Interviewer: The target is a plasmid stabilization system protein from unclassified Bacteroidales: MVIVWTAFANKSLNIIKEFYAETAGTKKAHEIERIIIRSVDILVRSPKIAPVEPFSQNVAQTFRALVVMRKFKIFYFTDDENDRVYIAYVWDCRRNPEILIKNIRKYYDK

The starting nanobody, numbered sequentially, is: QVQLQESGGGLVQPGGSLRLSCAASGSLFDSALMGWYRQDPGKGRELVALINSAGIAVYAGSVKGRFTISRDNAKNTVYLEMSSLKPEDTAVYYCNAGKYDGNRPRNEFWGQGTQVTVSS

This is the structural model for those sequences.
């Protein structure tokens, strides 16, 4: 499987990085970013390691999520026909989950 | 040069337990996708378990619930805790380290293997 980061996934990661830079310093922000980026390498060999997210029934793509540091979910979906895994959204689990679904529909529904 | 050194194999009765260790040397460990594979004579190597640098683990269906992979970053070591061992777990077990460049595996490194035999 080839890992592809979407534009919105990169944007969402940068938002998290900026938050940690402001609240905990640049060194911590880089550490968090590195852990998140490295966490997806397992998907090269096991793209379906995570179960299907229940909200997938209500949106166009079949989303799965890796849980990282007990704080973040990395939402992704697979394209088996093209041998690709799309990293779609880096999510801070402390945020309002209504925002999650809204953004999923905005960026990944037609 | 990166080296992987397996240890902990041996003979065990069905239902028994073993702990395999894989010590990594060099600078590979911090960024590598680490794993255990096993091989019967005359067959290809099959995946047993993987663990990445973030601690996310995956298991083959045949070992899920019986085996646990873990890593100790301070010791540059990966472990495979095997319990409820069955005769079909008999194999040479290999440690593997995969390094990725962006989207794709760049390099793979293998240990020498350690024999696990499950027999009465």
């Amino acid at each position: 499987m080839v890992i592809v980061w979407t534009a919105f996934a990169n944007k969402s990661l940068n938002i998290i990085k900026e938050f940690y830079a402001e609240t905990a310093g640049t060194k911590k922000a880089h550490e968090i970013e590195r852990i998140i980026i490295r966490s997806v390498d397992i998907l090269v060999r096991s793209p379906k390691i995570a179960p299907v997210e229940p909200f997938s029934q209500n949106v166009a793509q079949t989303f799965r999520a890796l849980v990282v540091m007990r704080k973040f979910k990395i939402f992704y979906f697979t394209d088996d026909e093209n041998d690709r895994v799309y990293i779609a959204y880096v999510w801070d689990c402390r945020r309002n989950p209504e925002i999650l679904i809204k953004n999923i529909r905005k960026y990944y529904d037609k | 040069q990166v080296q992987l050194q397996e240890s902990g194999g041996g003979l065990v009765q069905p239902g028994g337990s073993l702990r395999l260790s894989c010590a990594a040397s060099g600078s590979l460990f911090d960024s590598a996708l680490m794993g255990w594979y096993r091989q019967d004579p005359g067959k290809g190597r099959e995946l047993v378990a993987l663990i990445n640098s973030a601690g996310i683990a995956v298991y083959a269906g045949s070992v899920k619930g019986r085996f646990t992979i873990s890593r100790d970053n301070a010791k540059n070591t990966v472990y495979l805790e095997m319990s409820s061992l069955k005769p079909e777990d008999t194999a040479v077990y290999y440690c593997n380290a995969g390094k990725y460049d962006g989207n794709r595996p760049r390099n793979e490194f293998w240990g020498q293997g350690t024999q696990v035999t499950v027999s009465s």

Designer: All structures and binding outcomes here are computer predictions, not measurements.

Interviewer: What do Arg104Tyr, Pro105Asn and Glu108Thr do in the nanobody's CDR3?

Designer: Predicted binding is far weaker, with no reliable pose. Arg104 and Pro105 have no stable contacts to lose, but Glu108 forms a salt bridge with target Arg45. Removing that charge may contribute.

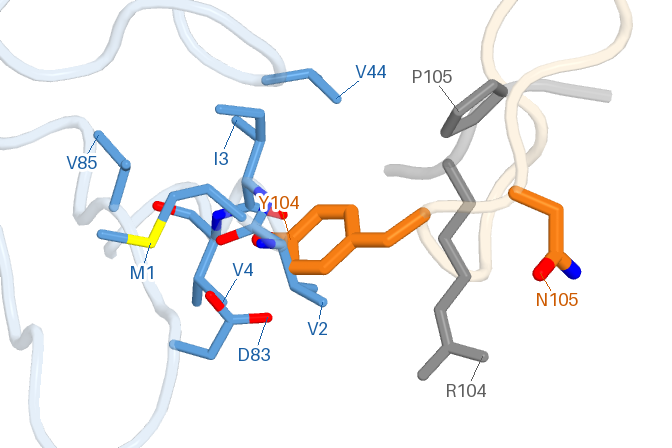
Arg104Tyr and Pro105Asn are overlaid on the earlier pose near target Val2, Ile3 and Val44, with old side chains gray, new ones orange and target residues blue. These views use one predicted model apiece and draw its polar contacts as dashes; only those that persist from model to model count as bonds in the text.

Interviewer: And Ile56Arg with Ala57Glu, in CDR2?

Designer: The pair ranks much worse, and its placement is uncertain. Originally, Ile56 rests against target Leu66 and Ala57 grazes target Ile49. Charges may be poorly suited to these hydrophobic neighbors.

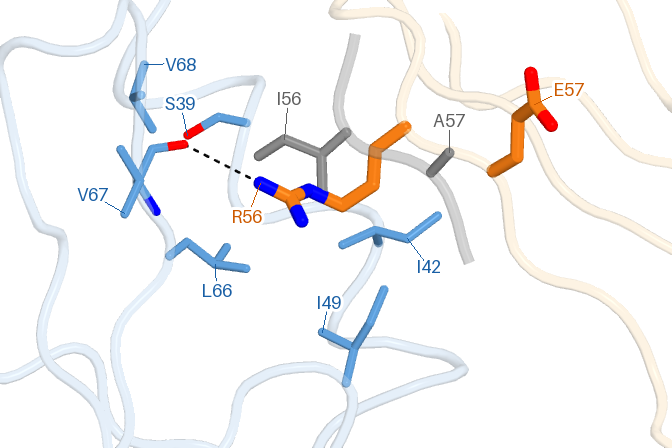
Ile56Arg and Ala57Glu are shown with target Ile42, Ile49 and Leu66.

Interviewer: What about Ile56Tyr with Tyr100Ile?

Designer: This variant greatly outperforms the start in silico and becomes the current lead. Tyr56 extends beyond target Leu66 to Ser39, Ile42, Val67 and Val68, and hydrogen bonds to the Val67 backbone. In CDR3, Ile100 keeps tyrosine's contacts with target Asp41 and Val44. Tyr56's broad ring and polar tip plausibly help, although the mutations arrive together.

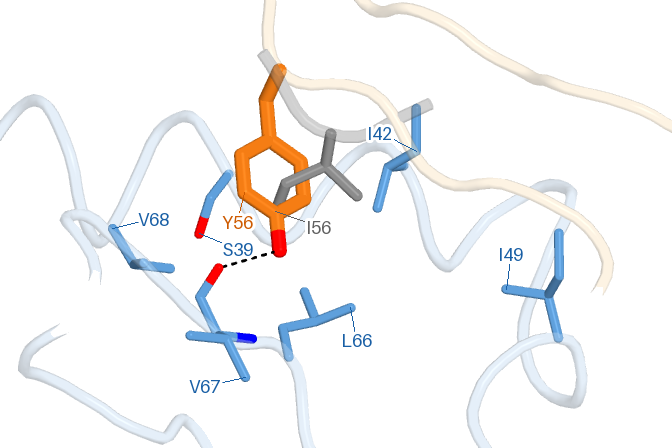
Ile56Tyr is shown with target Ser39, Ile42, Leu66, Val67 and Val68.

Interviewer: How do Ala54Val in CDR2 and Arg106Thr in CDR3 fare?

Designer: They are expected to reduce affinity sharply. Val54 touches target Arg38, as alanine does, while Thr106 loses the backbone hydrogen bond to target Arg45. The binder's Leu33, Leu47 and Leu50 also lose contacts, suggesting a shifted fit.

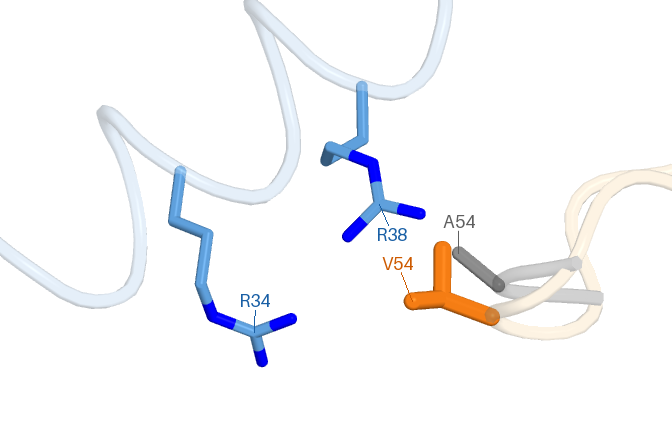
Ala54Val is shown with target Arg34 and Arg38.

Interviewer: Suppose Ala54Val comes with Val58Tyr, also in CDR2?

Designer: The modelled interaction gets much weaker. Tyr58 retains valine's packing on target Ile42 and Ile49, even adding a hydrogen bond to the Ile49 backbone. Yet the same three leucines lose contacts, hinting that Val54 sits awkwardly in this setting.

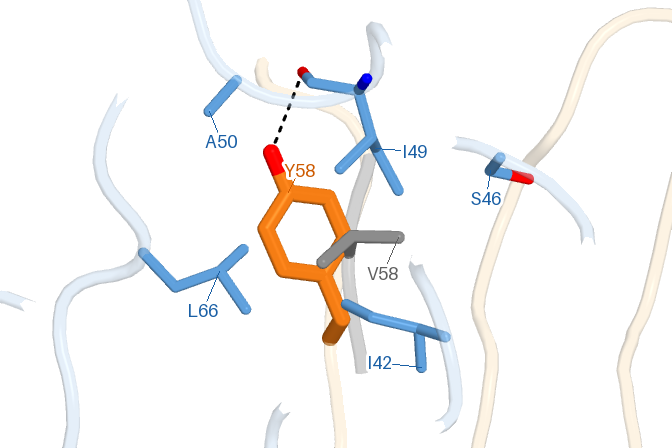
Val58Tyr is shown with target Ile42, Ser46 and Ile49.

Interviewer: What happens with Asn52Ala, Ala54Val and Asn103Gly?

Designer: The trio ranks better and becomes the current lead. In CDR2, Ala52 gives up hydrogen bonds to target Arg38 and Asp41, but Val54 now reaches target Arg34 and Ile35 as well as Arg38. The binder's Ser31 gains a backbone hydrogen bond to that Arg38. In CDR3, Gly103 keeps the backbone pairing with target Ile3. Shrinking residue 52 may let valine settle against the helix, though no variant isolates this.

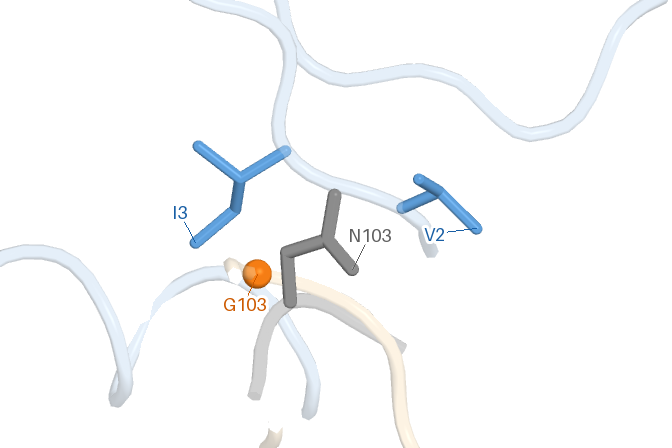
Asn103Gly is shown with target Val2 and Ile3.

Interviewer: What follows from Tyr59Arg in CDR2, with Ile100Thr?

Designer: Predicted binding is weaker. Residue 59 only brushes target Ile49 either way. The smaller, more polar Thr100 keeps target Val44 but loses Asp41, and the binder's Ser31 loses its hydrogen bond. Reduced packing is a possible cause.

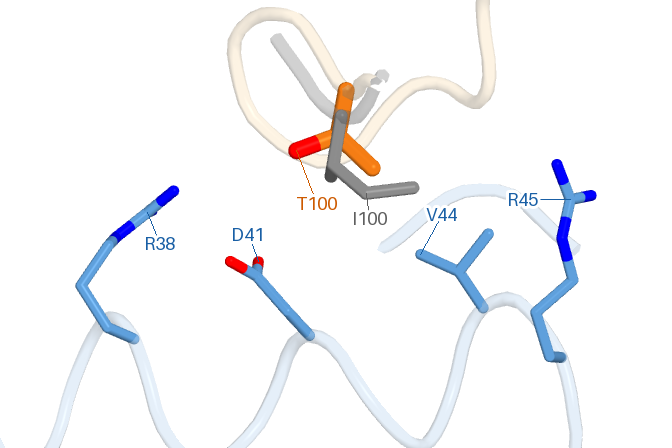
Ile100Thr is shown with target Asp41 and Val44.

Interviewer: And Tyr56Arg with Tyr59Val?

Designer: They underperform badly in silico. Arg56 preserves the hydrogen bond to target Val67 but packs only on target Ile42 and Leu66, while Val59 makes no lasting contact. This suggests the bond cannot substitute for the ring's coverage.

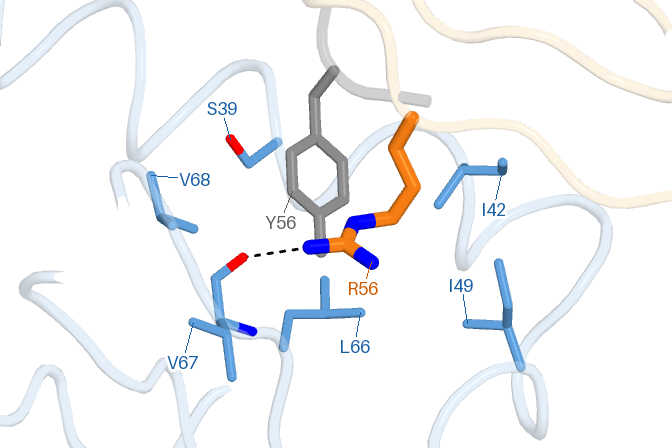
Tyr56Arg is shown with target Ile42, Leu66 and Val67.

Interviewer: Take Val54Arg, with Gly98Ala and Gly103Ile in CDR3.

Designer: That ranks far worse, without a dependable pose. Arginine replaces a valine nestled against target Arg34 and Arg38, so repulsion is plausible. Gly98 has no steady contact, but bulk at 103 might disturb the backbone pairing with target Ile3.

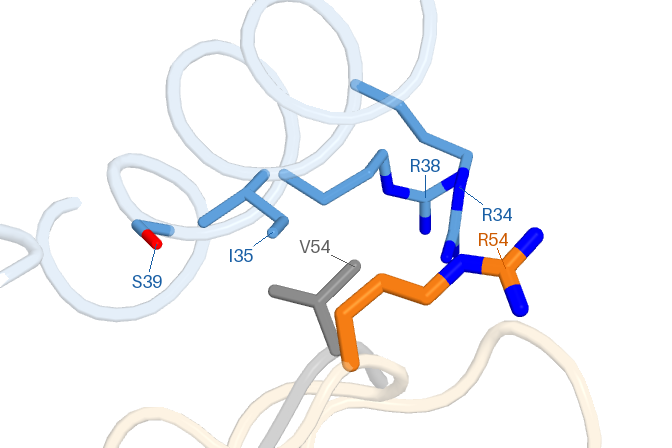
Val54Arg is overlaid on the earlier pose beside target Arg34, Ile35 and Arg38.

Interviewer: How about Ser53Tyr and Val58Ile in CDR2, with Arg104Trp?

Designer: A large drop in affinity is expected, and the binding position is unresolved. In the current lead, Ser53 skims target Arg38, Val58 meets target Ile42 and Ile49, and Arg104 lies against target Val2. Tryptophan removes a positive charge near target Arg84, but the added bulk at these sites may cause crowding.

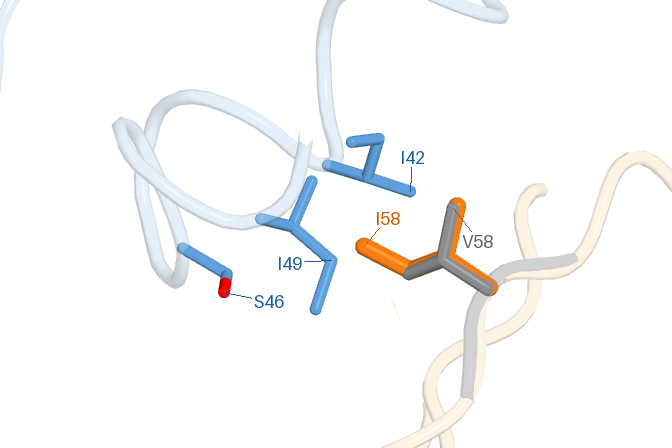
Val58Ile is overlaid on the earlier pose beside target Ile42, Ser46 and Ile49.

Interviewer: What about Leu33Val in CDR1, with Tyr56Leu?

Designer: The modelled interaction gets weaker. Val33 retains target Ile42 and Arg45 and adds Asp41. Leu56, however, reaches only target Ser39 and Leu66 and cannot make tyrosine's hydrogen bond. Hydrophobicity alone seems insufficient there.

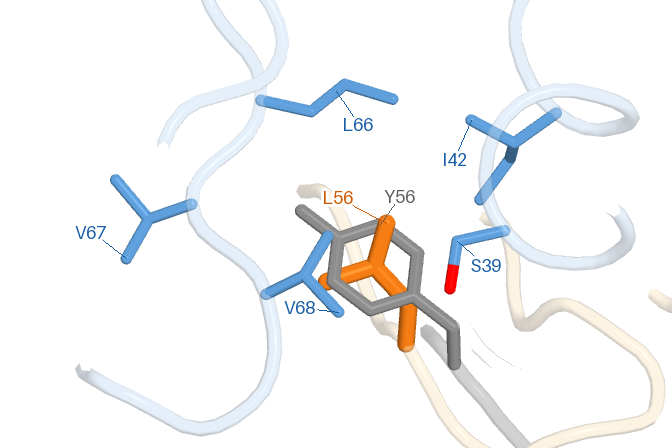
Tyr56Leu is shown with target Ser39, Leu66 and Val67.

Interviewer: And Ser31Asp in CDR1, with Leu50Phe and Ser53Leu in CDR2?

Designer: Predicted binding is much weaker. Asp31 loses the backbone hydrogen bond to target Arg38, while Phe50 keeps leucine's partners, target Ile42 and Arg45. Leu53 gains packing on target Ile35 and Arg38 just as Val54 loses it, so one side chain may be displacing its neighbor.

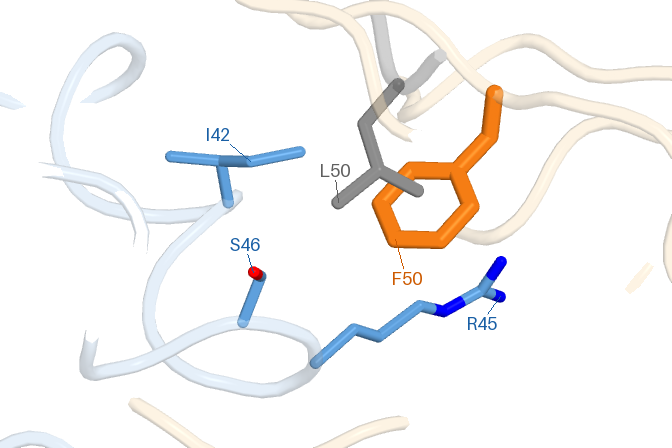
Leu50Phe is shown with target Ile42, Arg45 and Ser46.

Interviewer: Where do Tyr56His and Ile100Gln land?

Designer: They rank far worse, and no convincing pose emerges. Histidine is shorter than tyrosine and may not span the patch around target Leu66 and Val67. Glutamine brings a polar amide to where isoleucine meets target Val44. Either could be costly.

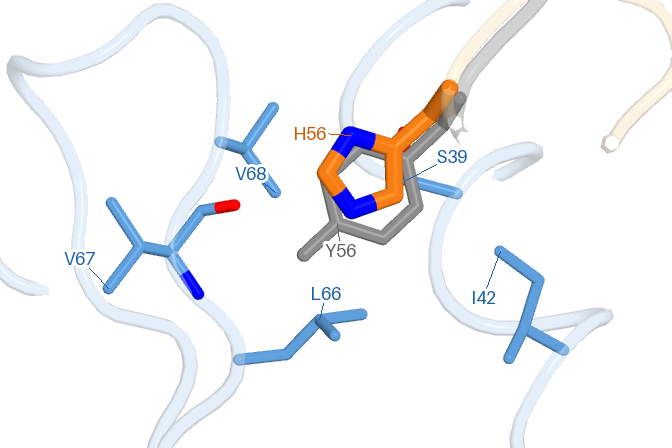
Tyr56His is shown with target Ile42, Leu66, Val67 and Val68.

Interviewer: What comes of Leu33Arg, Leu50Phe and Gly103Ala?

Designer: This set strongly underperforms in silico, with no trustworthy pose. Both leucines normally pack on target Ile42 and Arg45, where arginine could bring repulsion and phenylalanine crowding. Ala103 adds a methyl at the backbone pairing with target Ile3, with unclear effect.

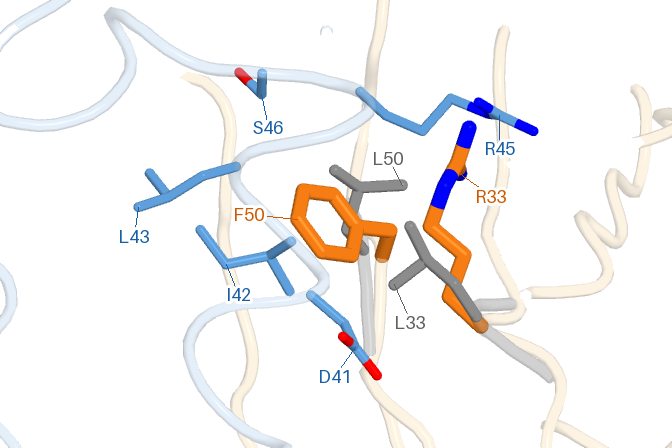
Leu33Arg and Leu50Phe are overlaid on the earlier pose beside target Ile42 and Arg45.

Interviewer: What about Ser53Thr, Tyr59Asp and Ile100Tyr?

Designer: They are expected to reduce affinity. Residues 53 and 59 remain marginal contacts. Tyr100 trades target Asp41 for packing and a hydrogen bond with target Arg45, but the backbone bonds of the binder's Ser31 and Gly103 disappear. The larger ring may nudge the loops out of position.

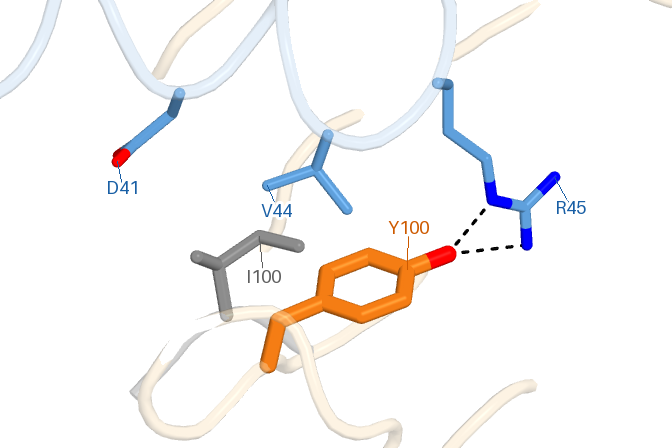
Ile100Tyr is shown with target Asp41, Val44 and Arg45.

Interviewer: And Tyr59Trp with Asn107Arg in CDR3?

Designer: Predicted binding is essentially unchanged, so the current lead stays. Residue 59 still just grazes target Ile49, and residue 107 has no steady contact in either form.

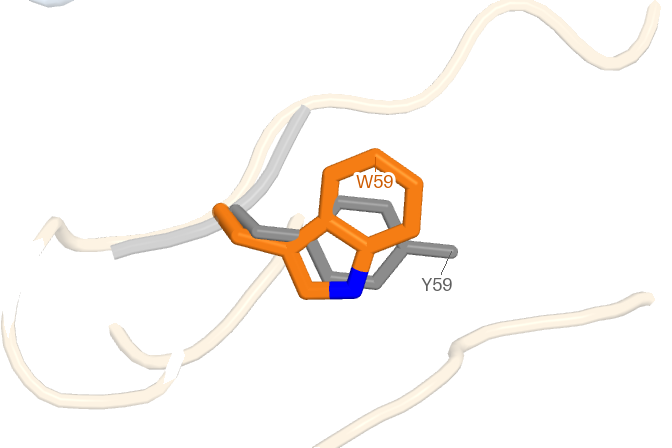
Tyr59Trp is shown with no target residue close enough to draw.

Interviewer: Which design comes out best overall?

Designer: The one carrying Asn52Ala, Ala54Val, Ile56Tyr, Tyr100Ile and Asn103Gly. It ranks far better than the start, with a confidently predicted interface: QVQLQESGGGLVQPGGSLRLSCAASGSLFDSALMGWYRQDPGKGRELVALIASVGYAVYAGSVKGRFTISRDNAKNTVYLEMSSLKPEDTAVYYCNAGKIDGGRPRNEFWGQGTQVTVSS

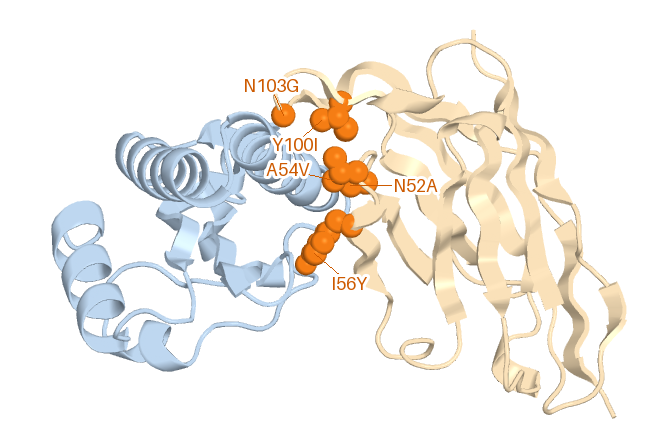
The final complex shows the target in pale blue, the binder in pale orange and the changed side chains as orange spheres.

Interviewer: What does this target want from a binder?

Designer: The predictions favor compact hydrophobic side chains around target Ile42, supplied by Leu33, Leu50 and Val58, and a tyrosine at 56 that covers the target's Leu66 to Val68 strand and hydrogen bonds to its backbone. They favor Ile100 against target Val44, and Val54 against target Arg34, Ile35 and Arg38 when accompanied by Ala52 and Gly103. The best design also holds target Arg38 and Ile3 through the backbones of Ser31 and Gly103, and pairs Glu108 with target Arg45.

With the caveat that every round combines mutations, the predictions argue against arginine at binder positions 33, 54 or 56, extra bulk at 50, 53 or 58, and polar replacements for Ile100. An added hydrogen bond is no guarantee of stronger predicted binding when neighboring contacts are lost.